The site on this DUF5666 domain-containing protein, from unclassified Gemmatimonadota, poses a mixed chemical problem. Its strands expose greasy side chains alongside polar backbone, with arginines and glutamates nearby, so a binder has to cover the grease while giving the polar groups partners or access to water.

Target sequence: MSRSAVLLGLVVVACRAATGDTDGHLSARVGYSPRDSVRFETPAWLRRCGGARGFVLEGEVRGNGVLVWLRPGDSLPSGRYPVLTRGDTLTPRGAVVAARFMTRDIAHGVVLDSGWVTVKANRGTGVEGERLQVSAEVGGAGLEIAGGRRVRVEAEFDQTTPAADSARCEARP

Starting minibinder, 78 residues: QEEAIAALIAELDGKDLSDPDNQPDIFILLWFLDGLFKAIARRSGGRFSETERRYLKAYEKIYREVFGDSYDFSIFYR

This is the structural model for those sequences.
Amino acid sequence: MSRSAVLLGLVVVACRAATGDTDGHLSARVGYSPRDSVRFETPAWLRRCGGARGFVLEGEVRGNGVLVWLRPGDSLPSGRYPVLTRGDTLTPRGAVVAARFMTRDIAHGVVLDSGWVTVKANRGTGVEGERLQVSAEVGGAGLEIAGGRRVRVEAEFDQTTPAADSARCEARP
Amino acid sequence: QEEAIAALIAELDGKDLSDPDNQPDIFILLWFLDGLFKAIARRSGGRFSETERRYLKAYEKIYREVFGDSYDFSIFYR
Repeated sequence: MSRSAVLLGLVVVACRAATGDTDGHLSARVGYSPRDSVRFETPAWLRRCGGARGFVLEGEVRGNGVLVWLRPGDSLPSGRYPVLTRGDTLTPRGAVVAARFMTRDIAHGVVLDSGWVTVKANRGTGVEGERLQVSAEVGGAGLEIAGGRRVRVEAEFDQTTPAADSARCEARP
Repeated sequence: QEEAIAALIAELDGKDLSDPDNQPDIFILLWFLDGLFKAIARRSGGRFSETERRYLKAYEKIYREVFGDSYDFSIFYR
């Protein structure tokens, strides 16, 4: 087993960790009503973005996805986080929540303006040297981007862990 | 779909991309644009109108300023 085989193995692990090797899972329903909604399940990851300014939960499959930007202080305590209006820089703890979904071949987007994200984080701190693991339950609604209809989002992130590309958010290519 | 793209790009143009307070909005707006352009690419077989290509170039410029050269935009020009 040469150094080339070791280097190839490291690259493969990093790519898989970034794209598919996670215990994290997202289950979601996004739509206009119970009968007019998209349901999807997909792997999900936790990313640290902007240093201590936020944690991002994200899952996406075939154009459907949910993204939660958690704005904690110095830690990520378990609890209920209010959904924040987009652009809110004054509220110290809360969540900015977005979803995108496909109806046939048309892409839609929503940013929630109401609801809650209920967070359960191991030890609540994101402690160095111990793998941070976050679950979150999302319930809320908002106005469709460039549309006139309200969209409801129900989602559960289960056991998300840091993705390999979380440093990219902080490194800001 | 074009109206949504135009609105998202206009909102990004109005933001200071270097301000950390704008990070969640910038990330989310770029995330929406990614979805919109992928949907157009799937629907059109990679053929964008002249107007759509101008918006795609605008999106690419902003994405590179925020995230650098990490994304392969050639997938949209096929």

All structures and binding effects here were computed, not measured. The binder began with its second helix lying across the target's strands, and each candidate was built on the best design so far.

## Candidate 1

The changes were L17->F/P24->K/D25->E/F67->Y. Binder P24 had rested on target W69 and D25 had paired with target R86, while the other two lacked steady contacts. Together they left the predicted stability of the complex about unchanged, and the starting design stayed.

E25 kept the salt bridge, and Y67 reached target C169 and E170. K24 hydrogen-bonded to target backbone but approached target R71, where repulsion may have offset any gain.

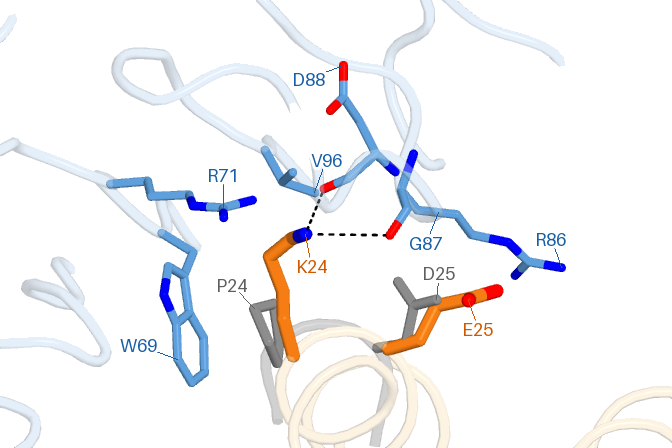
P24->K and D25->E, with old side chains in gray and new in orange, near target W69, R71 and R86 in blue. The close-ups each come from a single predicted structure, whose polar contacts are dashed; the description keeps to bonds found in a majority of the models.

## Candidate 2

E11->K/P24->S/F27->L/F67->L replaced, among others, an acid paired with target R86 and a ring lying on target L67, W69 and C169. The variant was predicted to bind less tightly and was dropped.

The binder shifted, K11 found no steady partner, and L27 kept only target W69. Losing both the salt bridge and packing probably hurt.

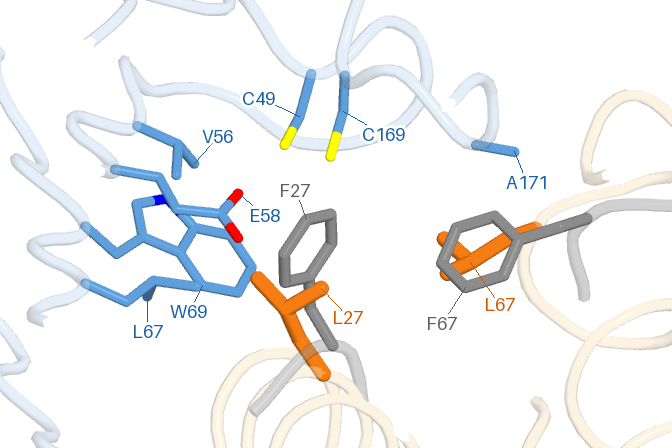
F27->L and F67->L near target L67, W69, C169 and A171.

## Candidate 3

Next came D25->Q/W31->M/V66->M/G68->L. D25 had paired with target R86, while W31 had spanned target G65 to L67 and A98 to R100 and hydrogen-bonded to target E58. Binding was expected to fall sharply, so the start remained best.

No reliable placement emerged. Methionine lacks tryptophan's broad ring and NH donor, making that change the likeliest culprit, though it was not tested alone.

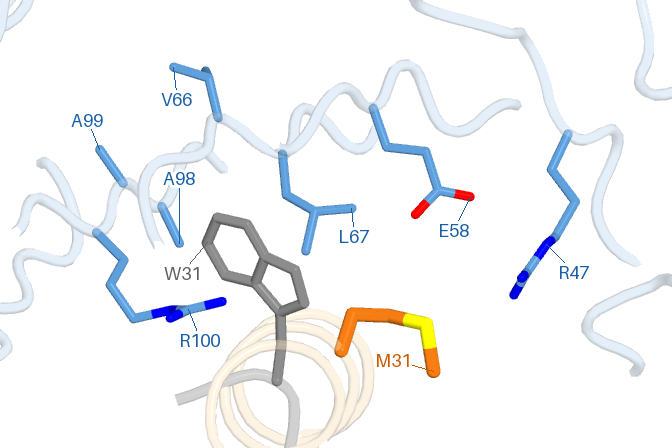
W31->M near target E58, L67, A98 and R100.

## Candidate 4

In Q23->E/L36->F/F67->Y/Y71->F, the old glutamine had touched target W69 and the leucine target A107; neither old ring had a steady partner. The resulting binder gripped more firmly in the prediction and became the best design so far.

E23 and Y67 hydrogen-bonded to the backbone of target A52 and A171, respectively, and F36 extended to target H108. Any of these added edge contacts could have helped.

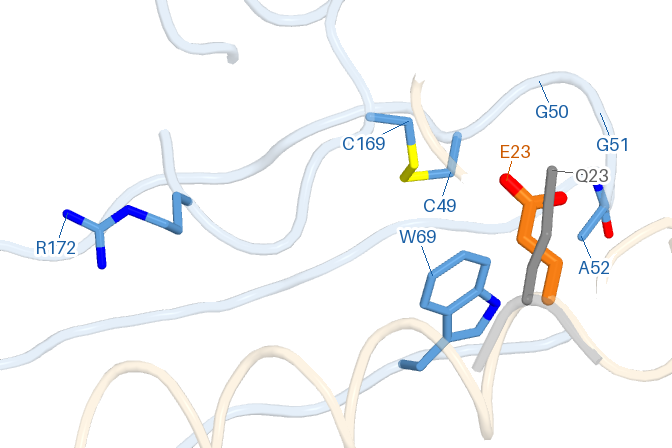
Q23->E near target A52 and W69.

## Candidate 5

Q1->H/D25->E/I28->L/D34->E altered a hydrogen bond to target A107, the acids facing target R86 and R100, and an isoleucine on target L67, V96 and A98. Predicted binding was lower, and the changes were discarded.

Both salt bridges survived, but H1 only grazed the target, and L28 traded target L67 and V96 for V111. Isoleucine's branching may fit this patch better.

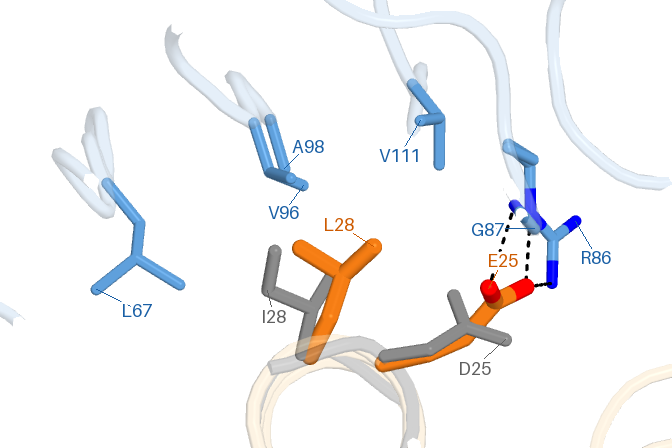
I28->L and D25->E near target L67, R86, V96 and V111.

## Candidate 6

Before E3->V/F32->H/R43->S/I75->K, binder F32 had covered target A98 to R100, G109 to V111 and I145, and R43 had touched target D105. The modelled complex was about as stable, so candidate 4 stayed.

H32 covered less but hydrogen-bonded to the backbone of target V110, possibly an even trade. S43 still touched target D105, and V3 settled on target A146.

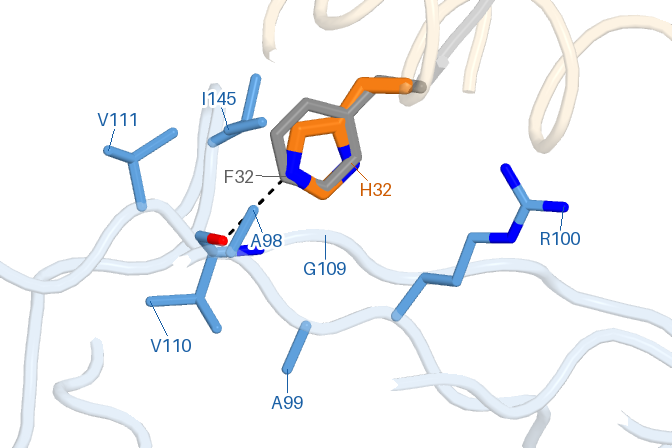
F32->H near target A98, V110 and I145.

## Candidate 7

F27->L/F36->L/Y67->F/F71->Y undid three of candidate 4's changes and replaced the ring lying across target V56, L67, W69 and C169 to A171. The variant was predicted to bind about as tightly and was not adopted.

L27 kept target V56, L67, W69 and E170, unlike in candidate 2, suggesting that a ring was optional here. F67 lost the backbone hydrogen bond, while Y71 reached target P173, perhaps compensating.

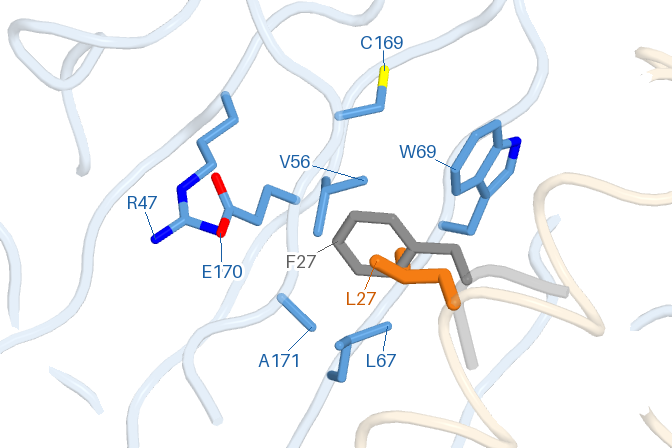
F27->L near target V56, L67 and W69.

## Candidate 8

L8->W/E11->M/I28->L/F76->M changed the residues contacting target I145, R86 and the L67 patch, plus one with no steady contact. Binding was expected to drop steeply, leaving candidate 4 ahead.

W8 and M11 both lay against target I145, and L28 again left target L67. The binder shifted, and its E11 and D34 salt bridges were gone. Extra bulk and lost charge pairing may both have contributed.

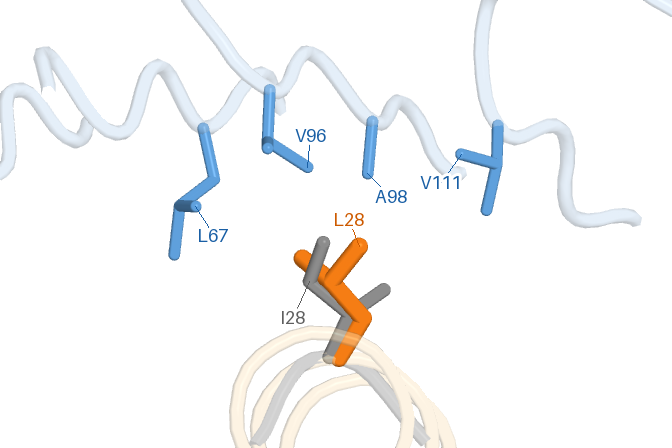
I28->L near target L67, V96 and V111, with the old binder laid onto the new pose.

## Candidate 9

In F32->Y/A39->L/Y67->E/D69->N, the old F32 had covered the strands around target V110, A39 had touched target M102, and Y67 had rested on target E170 and A171. The computed grip was weaker, and the set was rejected.

Y32 gained backbone hydrogen bonds and L39 packed more widely. E67 paired with target R168 but sat beside target E170, a plausible source of repulsion.

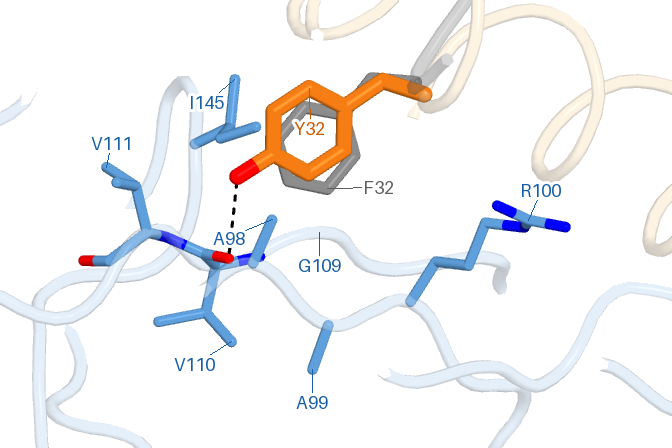
F32->Y near target A98, V110 and V111.

## Candidate 10

E11->A/D21->F/E23->D/F32->Y revisited that ring and changed acids touching target R86, T89, and A52 with W69, respectively. Predicted binding was lower, so candidate 4 stood.

Y32 hydrogen-bonded to the backbone of target A99, V110 and V111, and F21 met target C169. However, A11 could not form a salt bridge and the shorter D23 lost contact, which may have outweighed those additions.

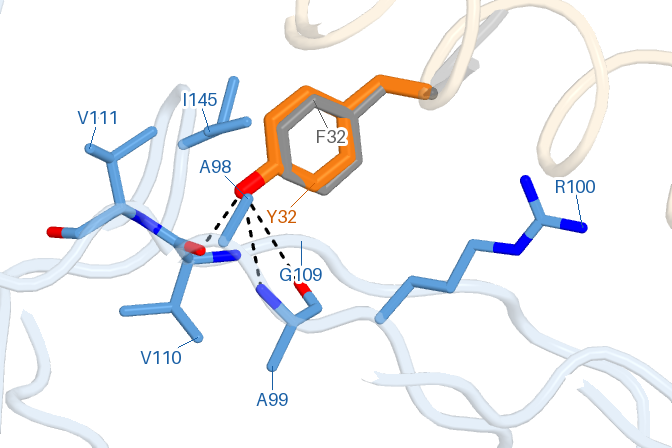
F32->Y near target A99, V110 and V111, with the old binder laid onto the new pose.

## Candidate 11

F27->M/F32->H/G35->V/K38->R changed the rings over target L67 and V110, a glycine skimming target R100 and A107, and a lysine near target R172. The set stabilized the predicted complex, making this the best design so far.

M27 kept the same partners, H32 hydrogen-bonded to the backbone of target A99 and V110, and R38 still faced a like charge. V35 nestled against target G63, R100 and A107. Filling that gap plausibly helped, although no variant isolated it.

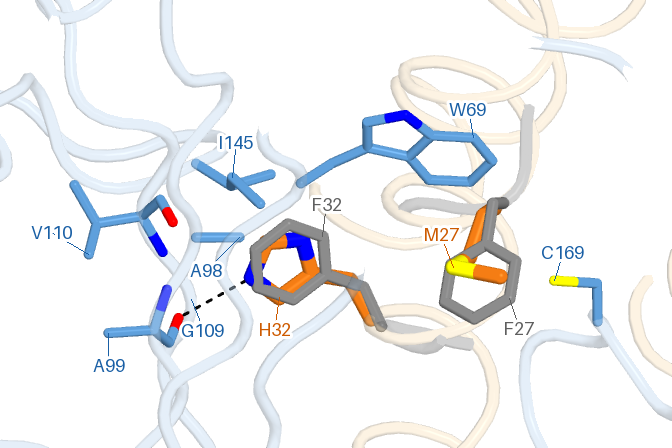
F27->M and F32->H near target W69, A99, V110 and C169.

## Candidate 12

Before A4->F/E11->D/D34->N/F71->Y, A4 had brushed target I145 and A146, E11 had paired with target R86, and D34 with target R100 and R172, the last also touched by binder F71. Binding was expected to fall sharply, and candidate 11 stayed.

F4 added packing and D11 kept its salt bridge, but N34 and Y71 touched only target P173. Removing the acid between two arginines was probably costly.

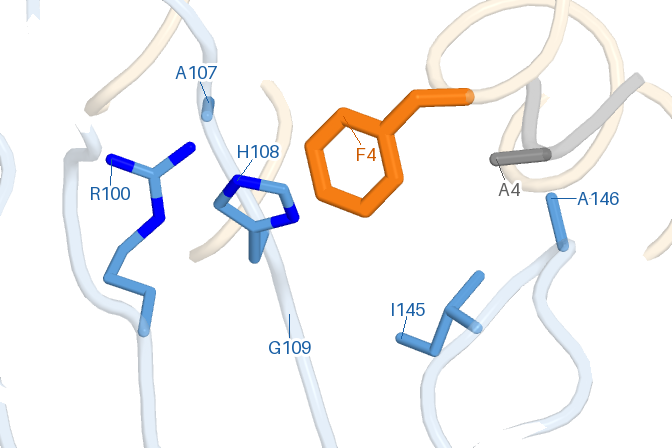
A4->F near target A107, G109 and I145.

## Candidate 13

E3->Y/E11->D/P24->W/F36->S replaced residues on target A146, R86, W69, and A107 with H108, respectively. The modelled grip was far weaker, and nothing was kept.

W24 spread onto target R71 and V96, and S36 hydrogen-bonded to target R100. The binder shifted, with its W31 and H32 losing hydrogen bonds to target R100 and A99. The bulky tryptophan or the lost F36 packing may have unseated the helix.

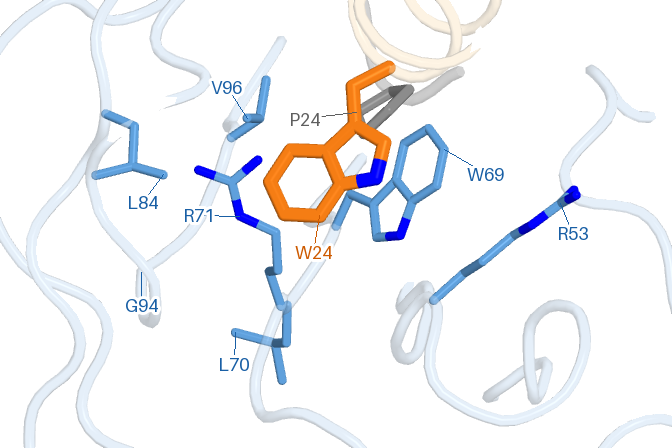
P24->W near target W69, R71 and V96.

## Candidate 14

A4->V/D21->S/M27->F/Y67->V included the methionine stretching from target V56 to A171 and the tyrosine bonded to target A171. Predicted binding was much lower, so candidate 11 remained.

F27 reached only target L67 and W69, and V67 had no lasting contact. Since phenylalanine had served at binder position 27 earlier, losing the ring at 67 seems the likelier cause.

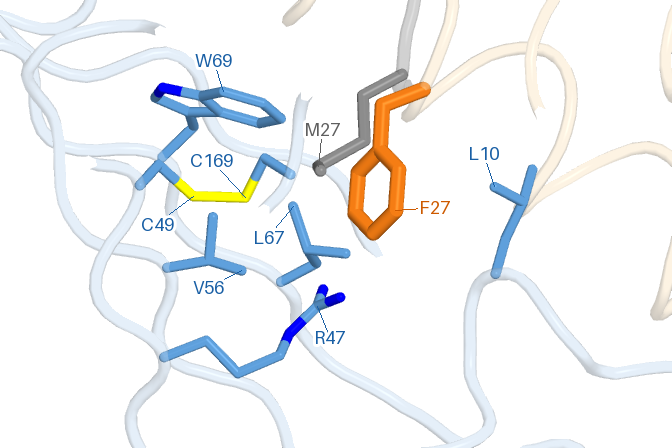
M27->F near target V56, L67, W69 and C169.

## Candidate 15

Before D21->K/E23->Q/H32->N/R43->S, the acids had touched target T89 and W69, while H32 and R43 had hydrogen-bonded to target backbone. The changes destabilized the predicted complex and were dropped.

K21 and Q23 stayed in contact, but S43 let go and N32 retained only target I145. Asparagine may have been too small to bridge the strands.

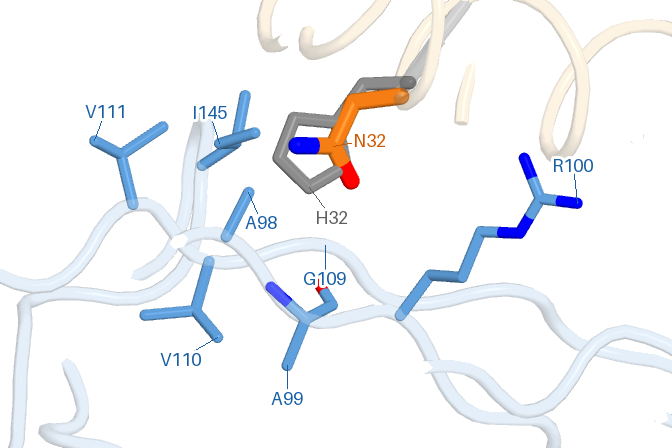
H32->N near target A99, V110 and I145.

## The final design

Candidate 11 was the overall best, with predicted binding stronger than the start. It carried Q23->E/L36->F/F67->Y/Y71->F and F27->M/F32->H/G35->V/K38->R.

Final sequence: QEEAIAALIAELDGKDLSDPDNEPDIMILLWHLDVFFRAIARRSGGRFSETERRYLKAYEKIYREVYGDSFDFSIFYR

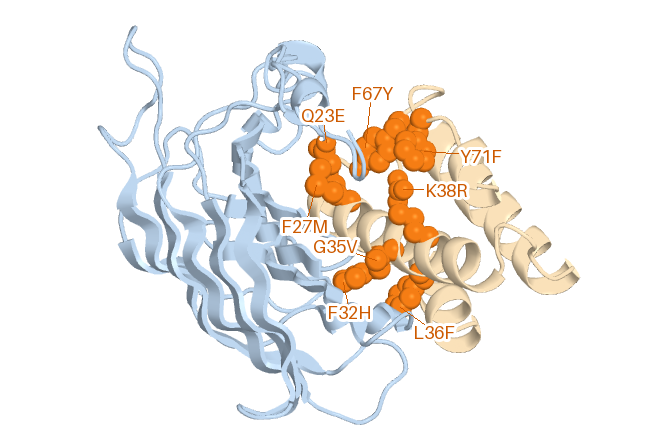
The final complex, with the target pale blue, the binder pale orange and side chains that differ from the start as orange spheres.

The predictions favor a helix that lays binder W31 across the target's strands, flanked by I28 and a hydrophobic residue at 27. Binder position 32 suits a ring, with histidine also able to bond to exposed backbone. V35 and F36 extend the packing, and an aromatic at 67 covers the target's E170 loop. Around this core, they favor acids at binder 11 and 25 facing target R86, and at binder 34 facing target R100 and R172.

Because changes came in groups, the warnings are inferences. The predictions argue against removing those acids or W31, and against leucine at binder 28, asparagine at 32, serine at 36, tryptophan at 8 or 24, and a small or acidic residue at 67.